Reading a computed interface: a small helical binder against a YpoC family protein

The target was a YpoC family protein from Bacillales, and the binder was a 65-residue minibinder. All structures here were modeled and all effects on binding were estimated from those models; none has been tested at the bench.

Target sequence: MIAVNKQLISQIAVDDWYAKWDKLSSQIHEAHATRNGQAGQFMLEGIAHFIDFLCKASEIERYDAQQSYELLPLNSGERLAFVQGNPAQYASYRQLDELYKETKKRCARLRI

Starting binder sequence: SLEEIAKRIMKKLSPEDAKIFRKKVDDKDMSLSSTLALLGFLSEISEVSPEDIDELHDFLMKRFQ

Predicted starting complex, target first:
Amino acid sequence: MIAVNKQLISQIAVDDWYAKWDKLSSQIHEAHATRNGQAGQFMLEGIAHFIDFLCKASEIERYDAQQSYELLPLNSGERLAFVQGNPAQYASYRQLDELYKETKKRCARLRI
Amino acid sequence: SLEEIAKRIMKKLSPEDAKIFRKKVDDKDMSLSSTLALLGFLSEISEVSPEDIDELHDFLMKRFQ
């Protein structure tokens, strides 16, 4: 299991990271509601931003789907694979949103 | 309830798709990957709303928490 550096998941760091997702998730939800075709583009940004945070906080250069990460919530490998393969699907947005929320909560627990 | 959302979604599907959907929802041993694939498939059906997906997603994902 790849450990998280707990000094890199401070409340300020996590809140700054999550704030970008708040903006992206609003844009993705609106894109699906209006069927404007932009959901996939914003999802690719949200996926990259999620993986970047994982890599920085775990002090690794790249995500490996075969690895176990202390930072990541339950079943994250299968869930991320689904999201990465289907970025334009509404179900992928729901899964990514759950991954962000669960990871934020997990960071709070790991800081104790 | 799961039954209420499942019946609502079935009314929006072709008879063939509704039969497949019903069988999958009733399969309590459906894997996480298969469950995600089902939700993804429904997401591409224009008559199925984001709200329908939200409700079904929430019920089905409880199996994996």
């Amino acid at each position: 299991m790849i450990a998280v550096n707990k000094q890199l998941i401070s409340q300020i760091a996590v809140d700054d990271w999550y704030a970008k997702w708040d903006k992206l998730s609003s844009q993705i939800h609106e894109a699906h509601a209006t069927r404007n075709g932009q959901a996939g583009q914003f999802m690719l940004e949200g996926i990259a931003h999620f993986i970047d945070f994982l890599c920085k906080a775990s002090e690794i250069e790249r995500y490996d789907a075969q690895q176990s990460y202390e930072l990541l919530p339950l079943n994250s490998g299968e869930r991320l694979a689904f999201v990465q393969g289907n970025p334009a699907q509404y179900a992928s947005y729901r899964q990514l949103d759950e991954l962000y929320k669960e990871t934020k909560k997990r960071c709070a627990r790991l800081r104790i | 309830s799961l039954e209420e959302i499942a019946k609502r979604i079935m009314k929006k599907l072709s008879p063939e798709d509704a039969k497949i959907f019903r069988k999958k929802v009733d399969d309590k041993d459906m894997s996480l990957s298969s469950t995600l694939a089902l939700l993804g498939f429904l997401s591409e059906i224009s008559e199925v709303s984001p709200e329908d997906i939200d409700e079904l997603h929430d019920f089905l994902m409880k199996r994996f928490q």

The starting binder lay against the target mainly through its third and fourth helices. On helix 3, binder Leu32 rested against target Asn75 and Glu78, Ser33 hydrogen-bonded to target Glu78, and Leu36 covered target Phe82 and Gln95. Further along, binder Ser43 and Glu44 met target Tyr90, Ala91 and Gln89. On helix 4, binder Pro50 and Ile53 lined target Tyr90, while Asp54 and Asp58 formed salt bridges with target Arg94. His57 sat between them, near target Arg94, Gln95 and Glu98. In each round below, one or two edits were made to the running best and the result was compared with it.

The first round paired p.Leu36Ile, on helix 3, with p.Ser46Val, in the loop before helix 4. Leu36 covered target Phe82 and Gln95; the backbone of Ser46 hydrogen-bonded to target Arg35. The pair ranked far lower in silico, so the start remained the running best. Ile36 kept its neighbors and added target Arg79, and Val46 kept its backbone bond. However, binder Ser43 lost its hydrogen bond to the backbone of target Ala91, which may be part of the cost. The two edits cannot be separated.

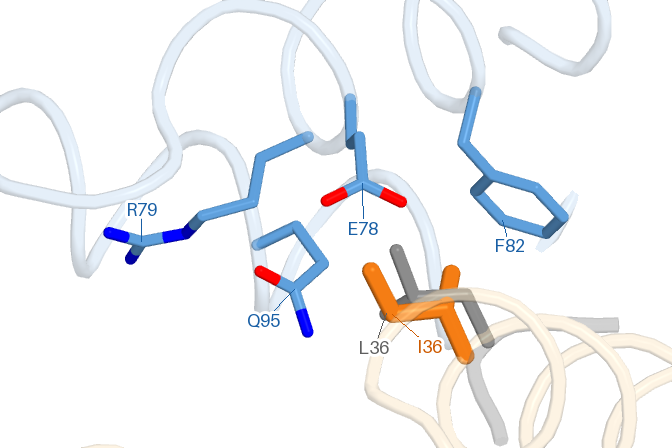
Binder edit p.Leu36Ile, with the old side chain in gray, the new one in orange, and target Glu78, Arg79, Phe82 and Gln95 in blue. The close-ups each come from a single predicted structure, whose polar contacts are dashed; the discussion ignores those that don't recur across predictions.

The next round held a single edit, p.Glu44Asp, near the end of helix 3. Glu44 both hydrogen-bonded to target Gln89 and lay against it. The edit outperformed the start in silico and became the running best. Asp44 kept the hydrogen bond but gave up the broader contact, while the backbone of binder Gly40 gained its own hydrogen bond to target Gln89. The shorter acid probably suited this spot because it preserved the polar link with less bulk.

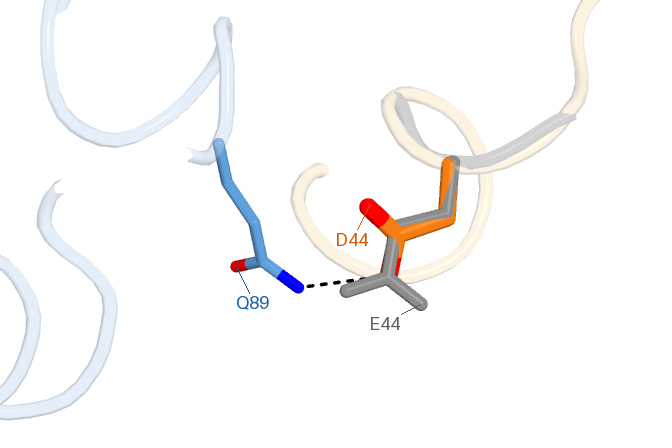
Binder edit p.Glu44Asp beside target Gln89.

Round three combined p.Leu36Gln on helix 3 with p.Pro50His at the start of helix 4. Leu36 still covered target Phe82 and Gln95, and Pro50 lay against target Tyr90. Together they ranked far lower, and the running best stood. Gln36 stayed on target Phe82 and hydrogen-bonded to target Gln95; His50 touched target His32 as well as Tyr90. Since contacts were mostly kept or added, they do not explain the size of the drop.

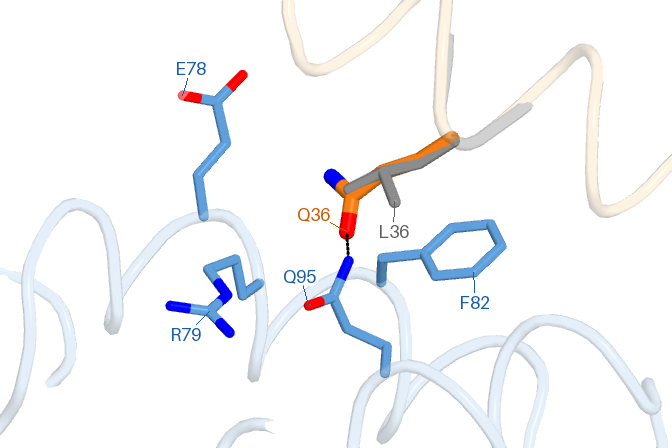
Binder edit p.Leu36Gln beside target Glu78, Arg79, Phe82 and Gln95.

Round four joined p.Leu36Ile to p.Ile53Met, on helix 4. Ile53 lay against target Tyr90, and Leu36 was placed as before. This pair also underperformed by a wide margin and was dropped. Ile36 again reached target Arg79, and Met53 held on to target Tyr90, but the backbone bond from binder Gly40 to target Gln89 disappeared. That lost polar contact may have contributed, though neither edit was isolated.

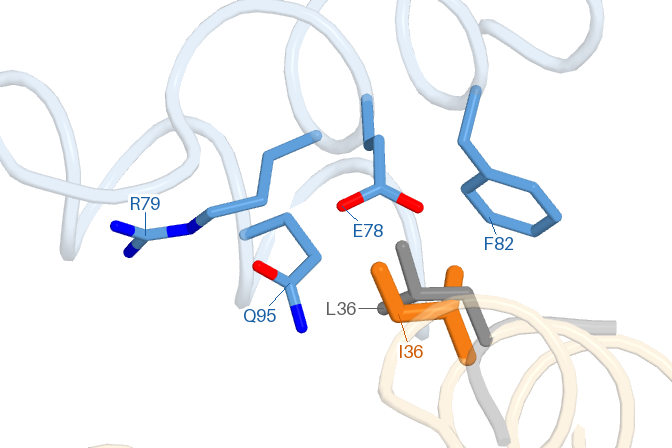
Binder edit p.Leu36Ile, from the pair with p.Ile53Met, beside target Glu78, Arg79, Phe82 and Gln95.

Round five brought p.Ser1Gly, at the binder's first residue, together with p.Leu36Gln. Ser1 had no lasting contact with the target; Leu36 had its usual two neighbors. The pair ranked lower, and the running best was unchanged. Gln36 hydrogen-bonded to target Gln95 and kept target Phe82, while binder His57 lost its own bond to Gln95. One polar contact may simply have replaced another, at the expense of greasy surface.

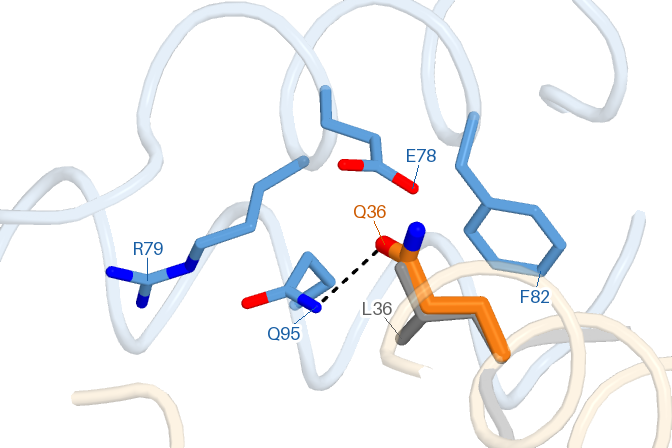
Binder edit p.Leu36Gln, from the pair with p.Ser1Gly, beside target Glu78, Arg79, Phe82 and Gln95.

Round six put p.Leu32Val and p.Leu36Met side by side on helix 3. Leu32 rested on target Asn75 and Glu78, Leu36 on target Phe82 and Gln95. The result ranked far lower, and both edits were discarded. Val32 and Met36 touched the same target residues as the leucines they replaced, so the contacts give no explanation.

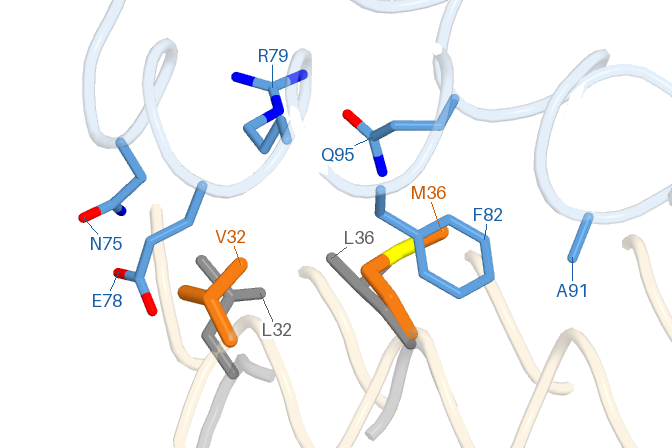
Binder edits p.Leu32Val and p.Leu36Met beside target Asn75, Glu78, Arg79, Phe82, Ala91 and Gln95.

In round seven, p.Leu36Gln stood alone, replacing the leucine over target Phe82 and Gln95. It ranked lower than the running best, which was kept. The new hydrogen bond to target Gln95 formed, and binder Gln65 gained contact with target Glu98. Against that, binder Ser33 lost its bond to target Glu78 and His57 its bond to Gln95. As a polar side chain, glutamine would be expected to cover Phe82 less favorably than leucine.

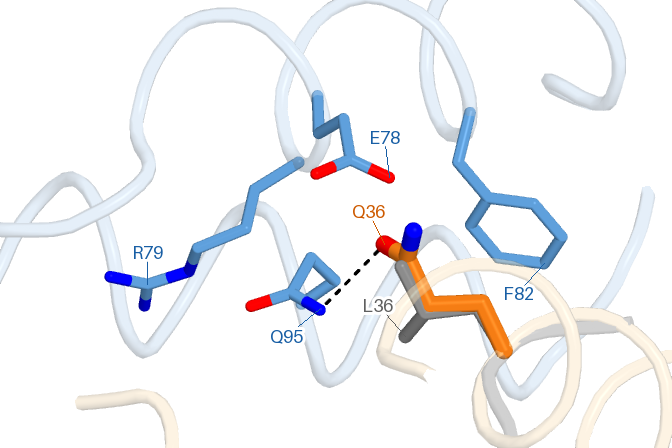
Binder edit p.Leu36Gln as a single change beside target Glu78, Arg79, Phe82 and Gln95.

Round eight paired p.Ser46Pro in the loop with p.His57Phe on helix 4. The backbone of Ser46 held target Arg35; His57 lay against target Arg94 and Glu98 and hydrogen-bonded to target Gln95. The pair outperformed the running best and replaced it. Pro46 kept the backbone bond, and Phe57 spread over target Arg94, Gln95 and Glu98. Its larger aromatic surface may have helped, but the two edits were never tested apart. In the same model, binder Leu36 no longer touched target Gln95.

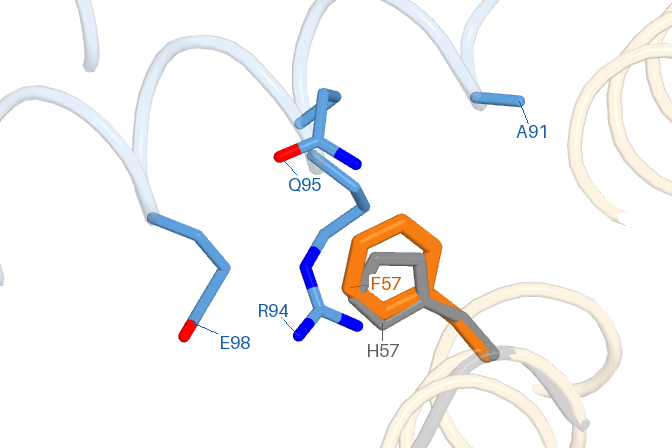
Binder edit p.His57Phe beside target Ala91, Arg94, Gln95 and Glu98.

Round nine changed only p.Leu32Asn on helix 3, where leucine rested on target Asn75 and Glu78. It ranked far lower, so Leu32 stayed. Asn32 did hydrogen-bond to target Glu78, but it left Asn75, and binder Ser33 lost its own bond to Glu78. The likely reason is that a small polar side chain could not replace leucine's greasy bulk.

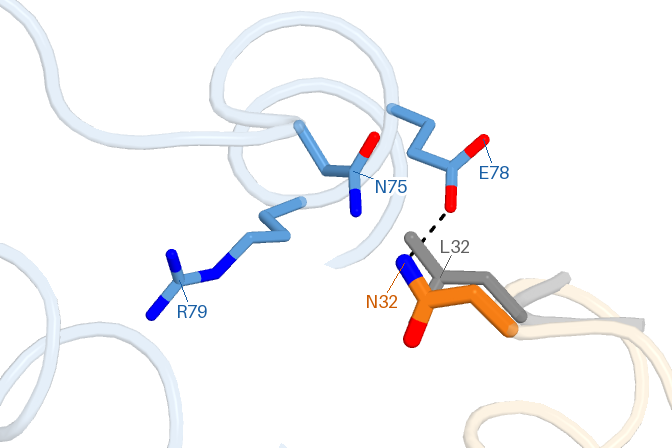
Binder edit p.Leu32Asn beside target Asn75, Glu78 and Arg79.

Round ten joined p.Leu32Asp to its neighbor p.Ser33Lys. Leu32 had the same two neighbors, and Ser33 hydrogen-bonded to target Glu78. The pair underperformed by a wide margin, leaving the running best in place. Asp32 kept only a slight touch on target Asn75, and Lys33 found no lasting partner. An acid near target Glu78 would be expected to be repelled, which fits the lost contact, though the share owed to each edit is unknown.

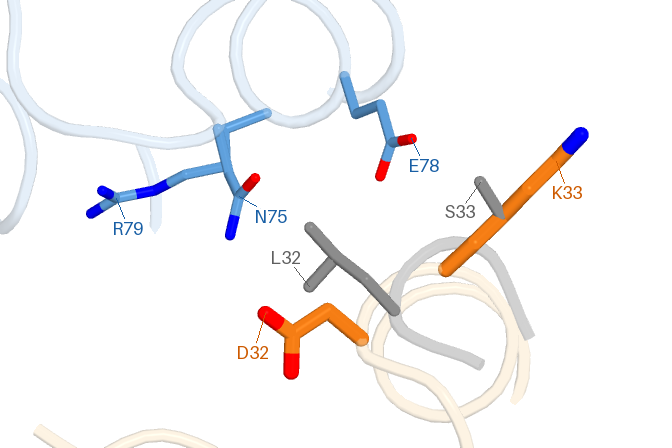
Binder edits p.Leu32Asp and p.Ser33Lys beside target Asn75, Glu78 and Arg79.

Round eleven set p.Leu36Gln beside p.Phe41Met, both on helix 3. By now Leu36 touched only target Phe82, and Phe41 just grazed target Gln89. This time the pair ranked higher and became the running best. Gln36 kept Phe82 and gained a hydrogen bond to target Gln95; Met41 grazed Gln89 as before. With Leu36 no longer on Gln95, glutamine may have had more to gain than in earlier rounds, but the part played by Met41 was not isolated.

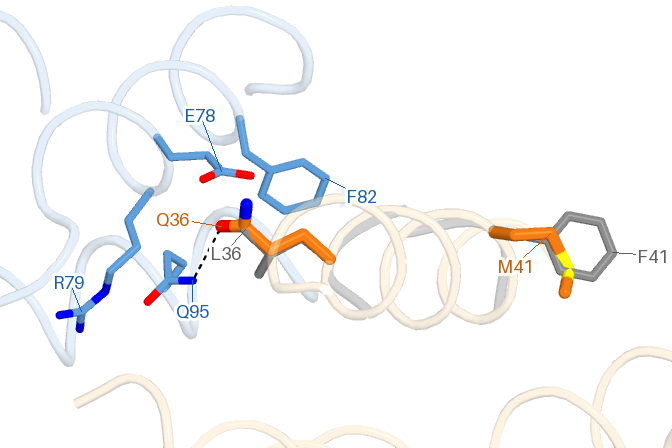
Binder edits p.Leu36Gln and p.Phe41Met beside target Glu78, Arg79, Phe82 and Gln95.

Round twelve combined p.Ser33Asp and p.Gln36Arg on helix 3. The backbone of Ser33 hydrogen-bonded to target Glu78, while Gln36 lay on target Phe82 and bonded to target Gln95. The pair ranked far lower and was not carried forward. Neither new side chain could be placed dependably, so its contacts cannot be read. An acid at position 33 would face like charge from Glu78, a possible but unproven cause.

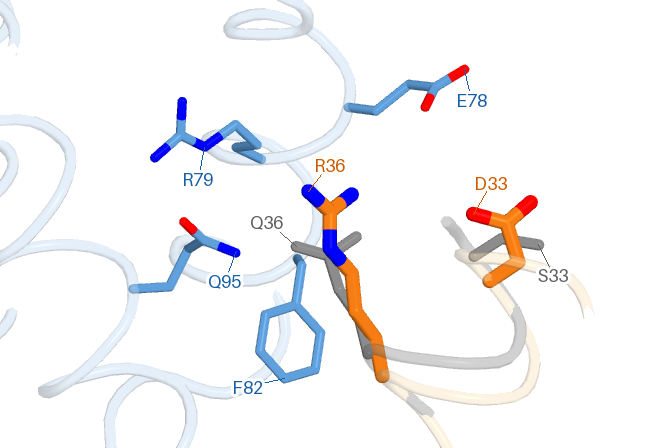
Binder edits p.Ser33Asp and p.Gln36Arg beside target Glu78, Arg79, Phe82 and Gln95.

Round thirteen paired p.Ala37Gly on helix 3 with p.Met61Lys on helix 4. Ala37 had a faint contact with target Phe82, and Met61 an equally faint one with target Gln95. They ranked lower, and the running best held. Lys61 formed a salt bridge with target Glu98 but also sat near the like charge of target Arg94, which may have offset the benefit. Gly37 made no lasting contact, and its effect was not separated.

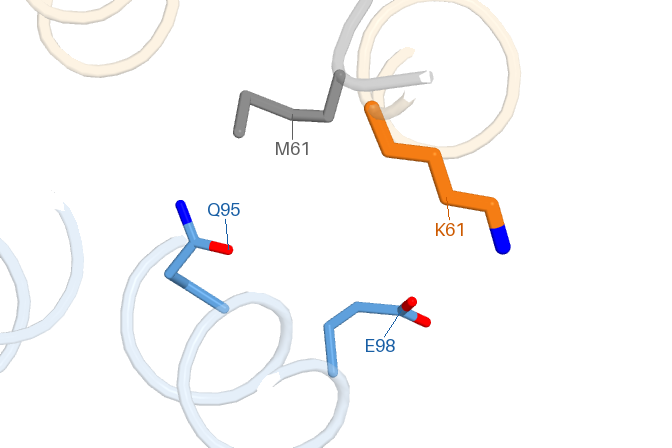
Binder edit p.Met61Lys beside target Gln95 and Glu98.

Round fourteen tested p.Met61Thr alone, removing the side chain that just reached target Gln95. It ranked level with the running best, which was retained. Thr61 had no lasting contact with the target; so little was touched before that there was probably little to lose.

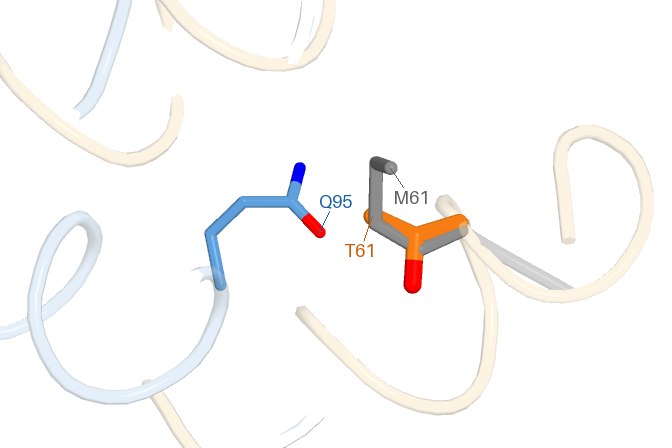
Binder edit p.Met61Thr beside target Gln95.

Round fifteen tested p.Gln65Glu at the binder's final residue, in the tail after helix 4. Gln65 hydrogen-bonded to target Glu98 and Glu102 and lay against the latter. The edit made no clear difference to the ranking, so Gln65 stayed. Glu65 let go of both acids, as like charge would suggest, and only brushed target Leu74. Binder Ser33 regained a bond to target Glu78, which may have compensated.

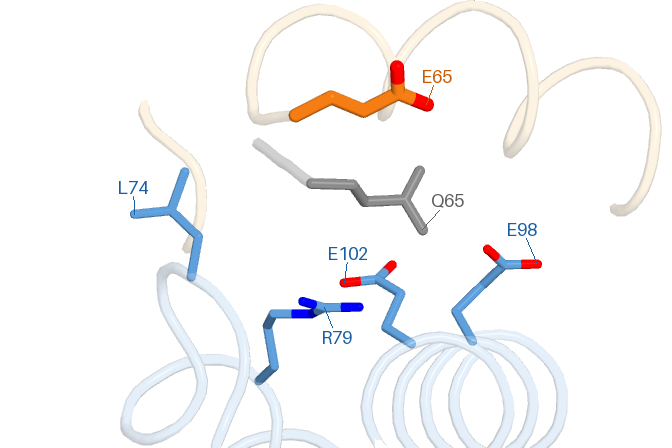
Binder edit p.Gln65Glu beside target Leu74, Arg79, Glu98 and Glu102.

Round sixteen tested p.Pro50Ile at the start of helix 4, where proline lay against target Tyr90. It finished even with the running best and was not adopted. Ile50 kept Tyr90 and added target His29 and Ala33, but binder Ile53 lost target Ala91, so the greasy contacts may have balanced out.

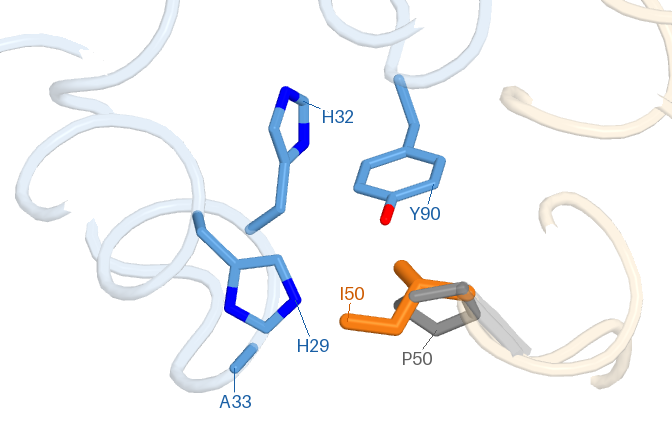
Binder edit p.Pro50Ile beside target His29, His32, Ala33 and Tyr90.

The overall best was therefore the design from round eleven, carrying p.Glu44Asp, p.Ser46Pro, p.His57Phe, p.Leu36Gln and p.Phe41Met. It outperformed the start by a wide margin in silico.

Final binder sequence: SLEEIAKRIMKKLSPEDAKIFRKKVDDKDMSLSSTQALLGMLSDIPEVSPEDIDELFDFLMKRFQ

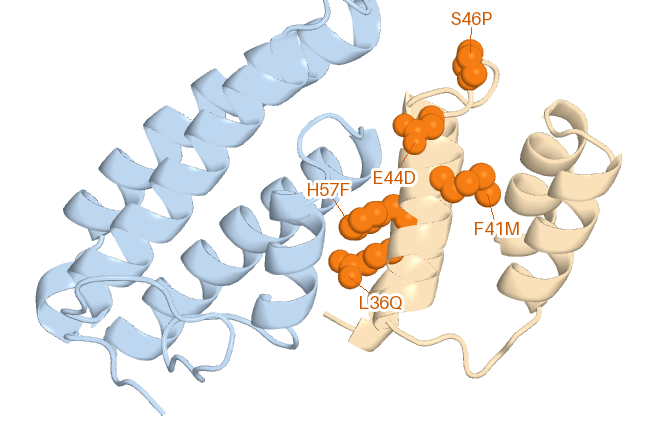
The whole final complex, with the target in pale blue, the binder in pale orange, and the side chains that differ from the start as orange spheres.

What does this target want from a binder? The predictions favor leucine at binder position 32, against target Asn75, Glu78 and Arg79: asparagine alone ranked far lower, as did pairs containing valine or aspartate. They favor a short acid at position 44, facing target Gln89. At position 57, phenylalanine looks promising over target Arg94, Gln95 and Glu98, although its gain was shared with Pro46.

Position 36 depends on its surroundings. Glutamine ranked lower alone in the earlier design, yet belonged to a winning pair once Phe57 and Pro46 were present. Isoleucine, methionine and arginine appeared only in pairs that ranked far lower, so they are doubtful rather than excluded.

Binder Asp54 and Asp58, never edited, supply the negative charge that target Arg94 calls for, and are sensible to keep. Ile53 offers greasy contact to target Tyr90, as does position 50, where proline and isoleucine ranked alike. Positions 61 and 65 tolerated threonine and glutamate, respectively. The main things to avoid are polar replacements at position 32 and, more tentatively, new acids near target Glu78.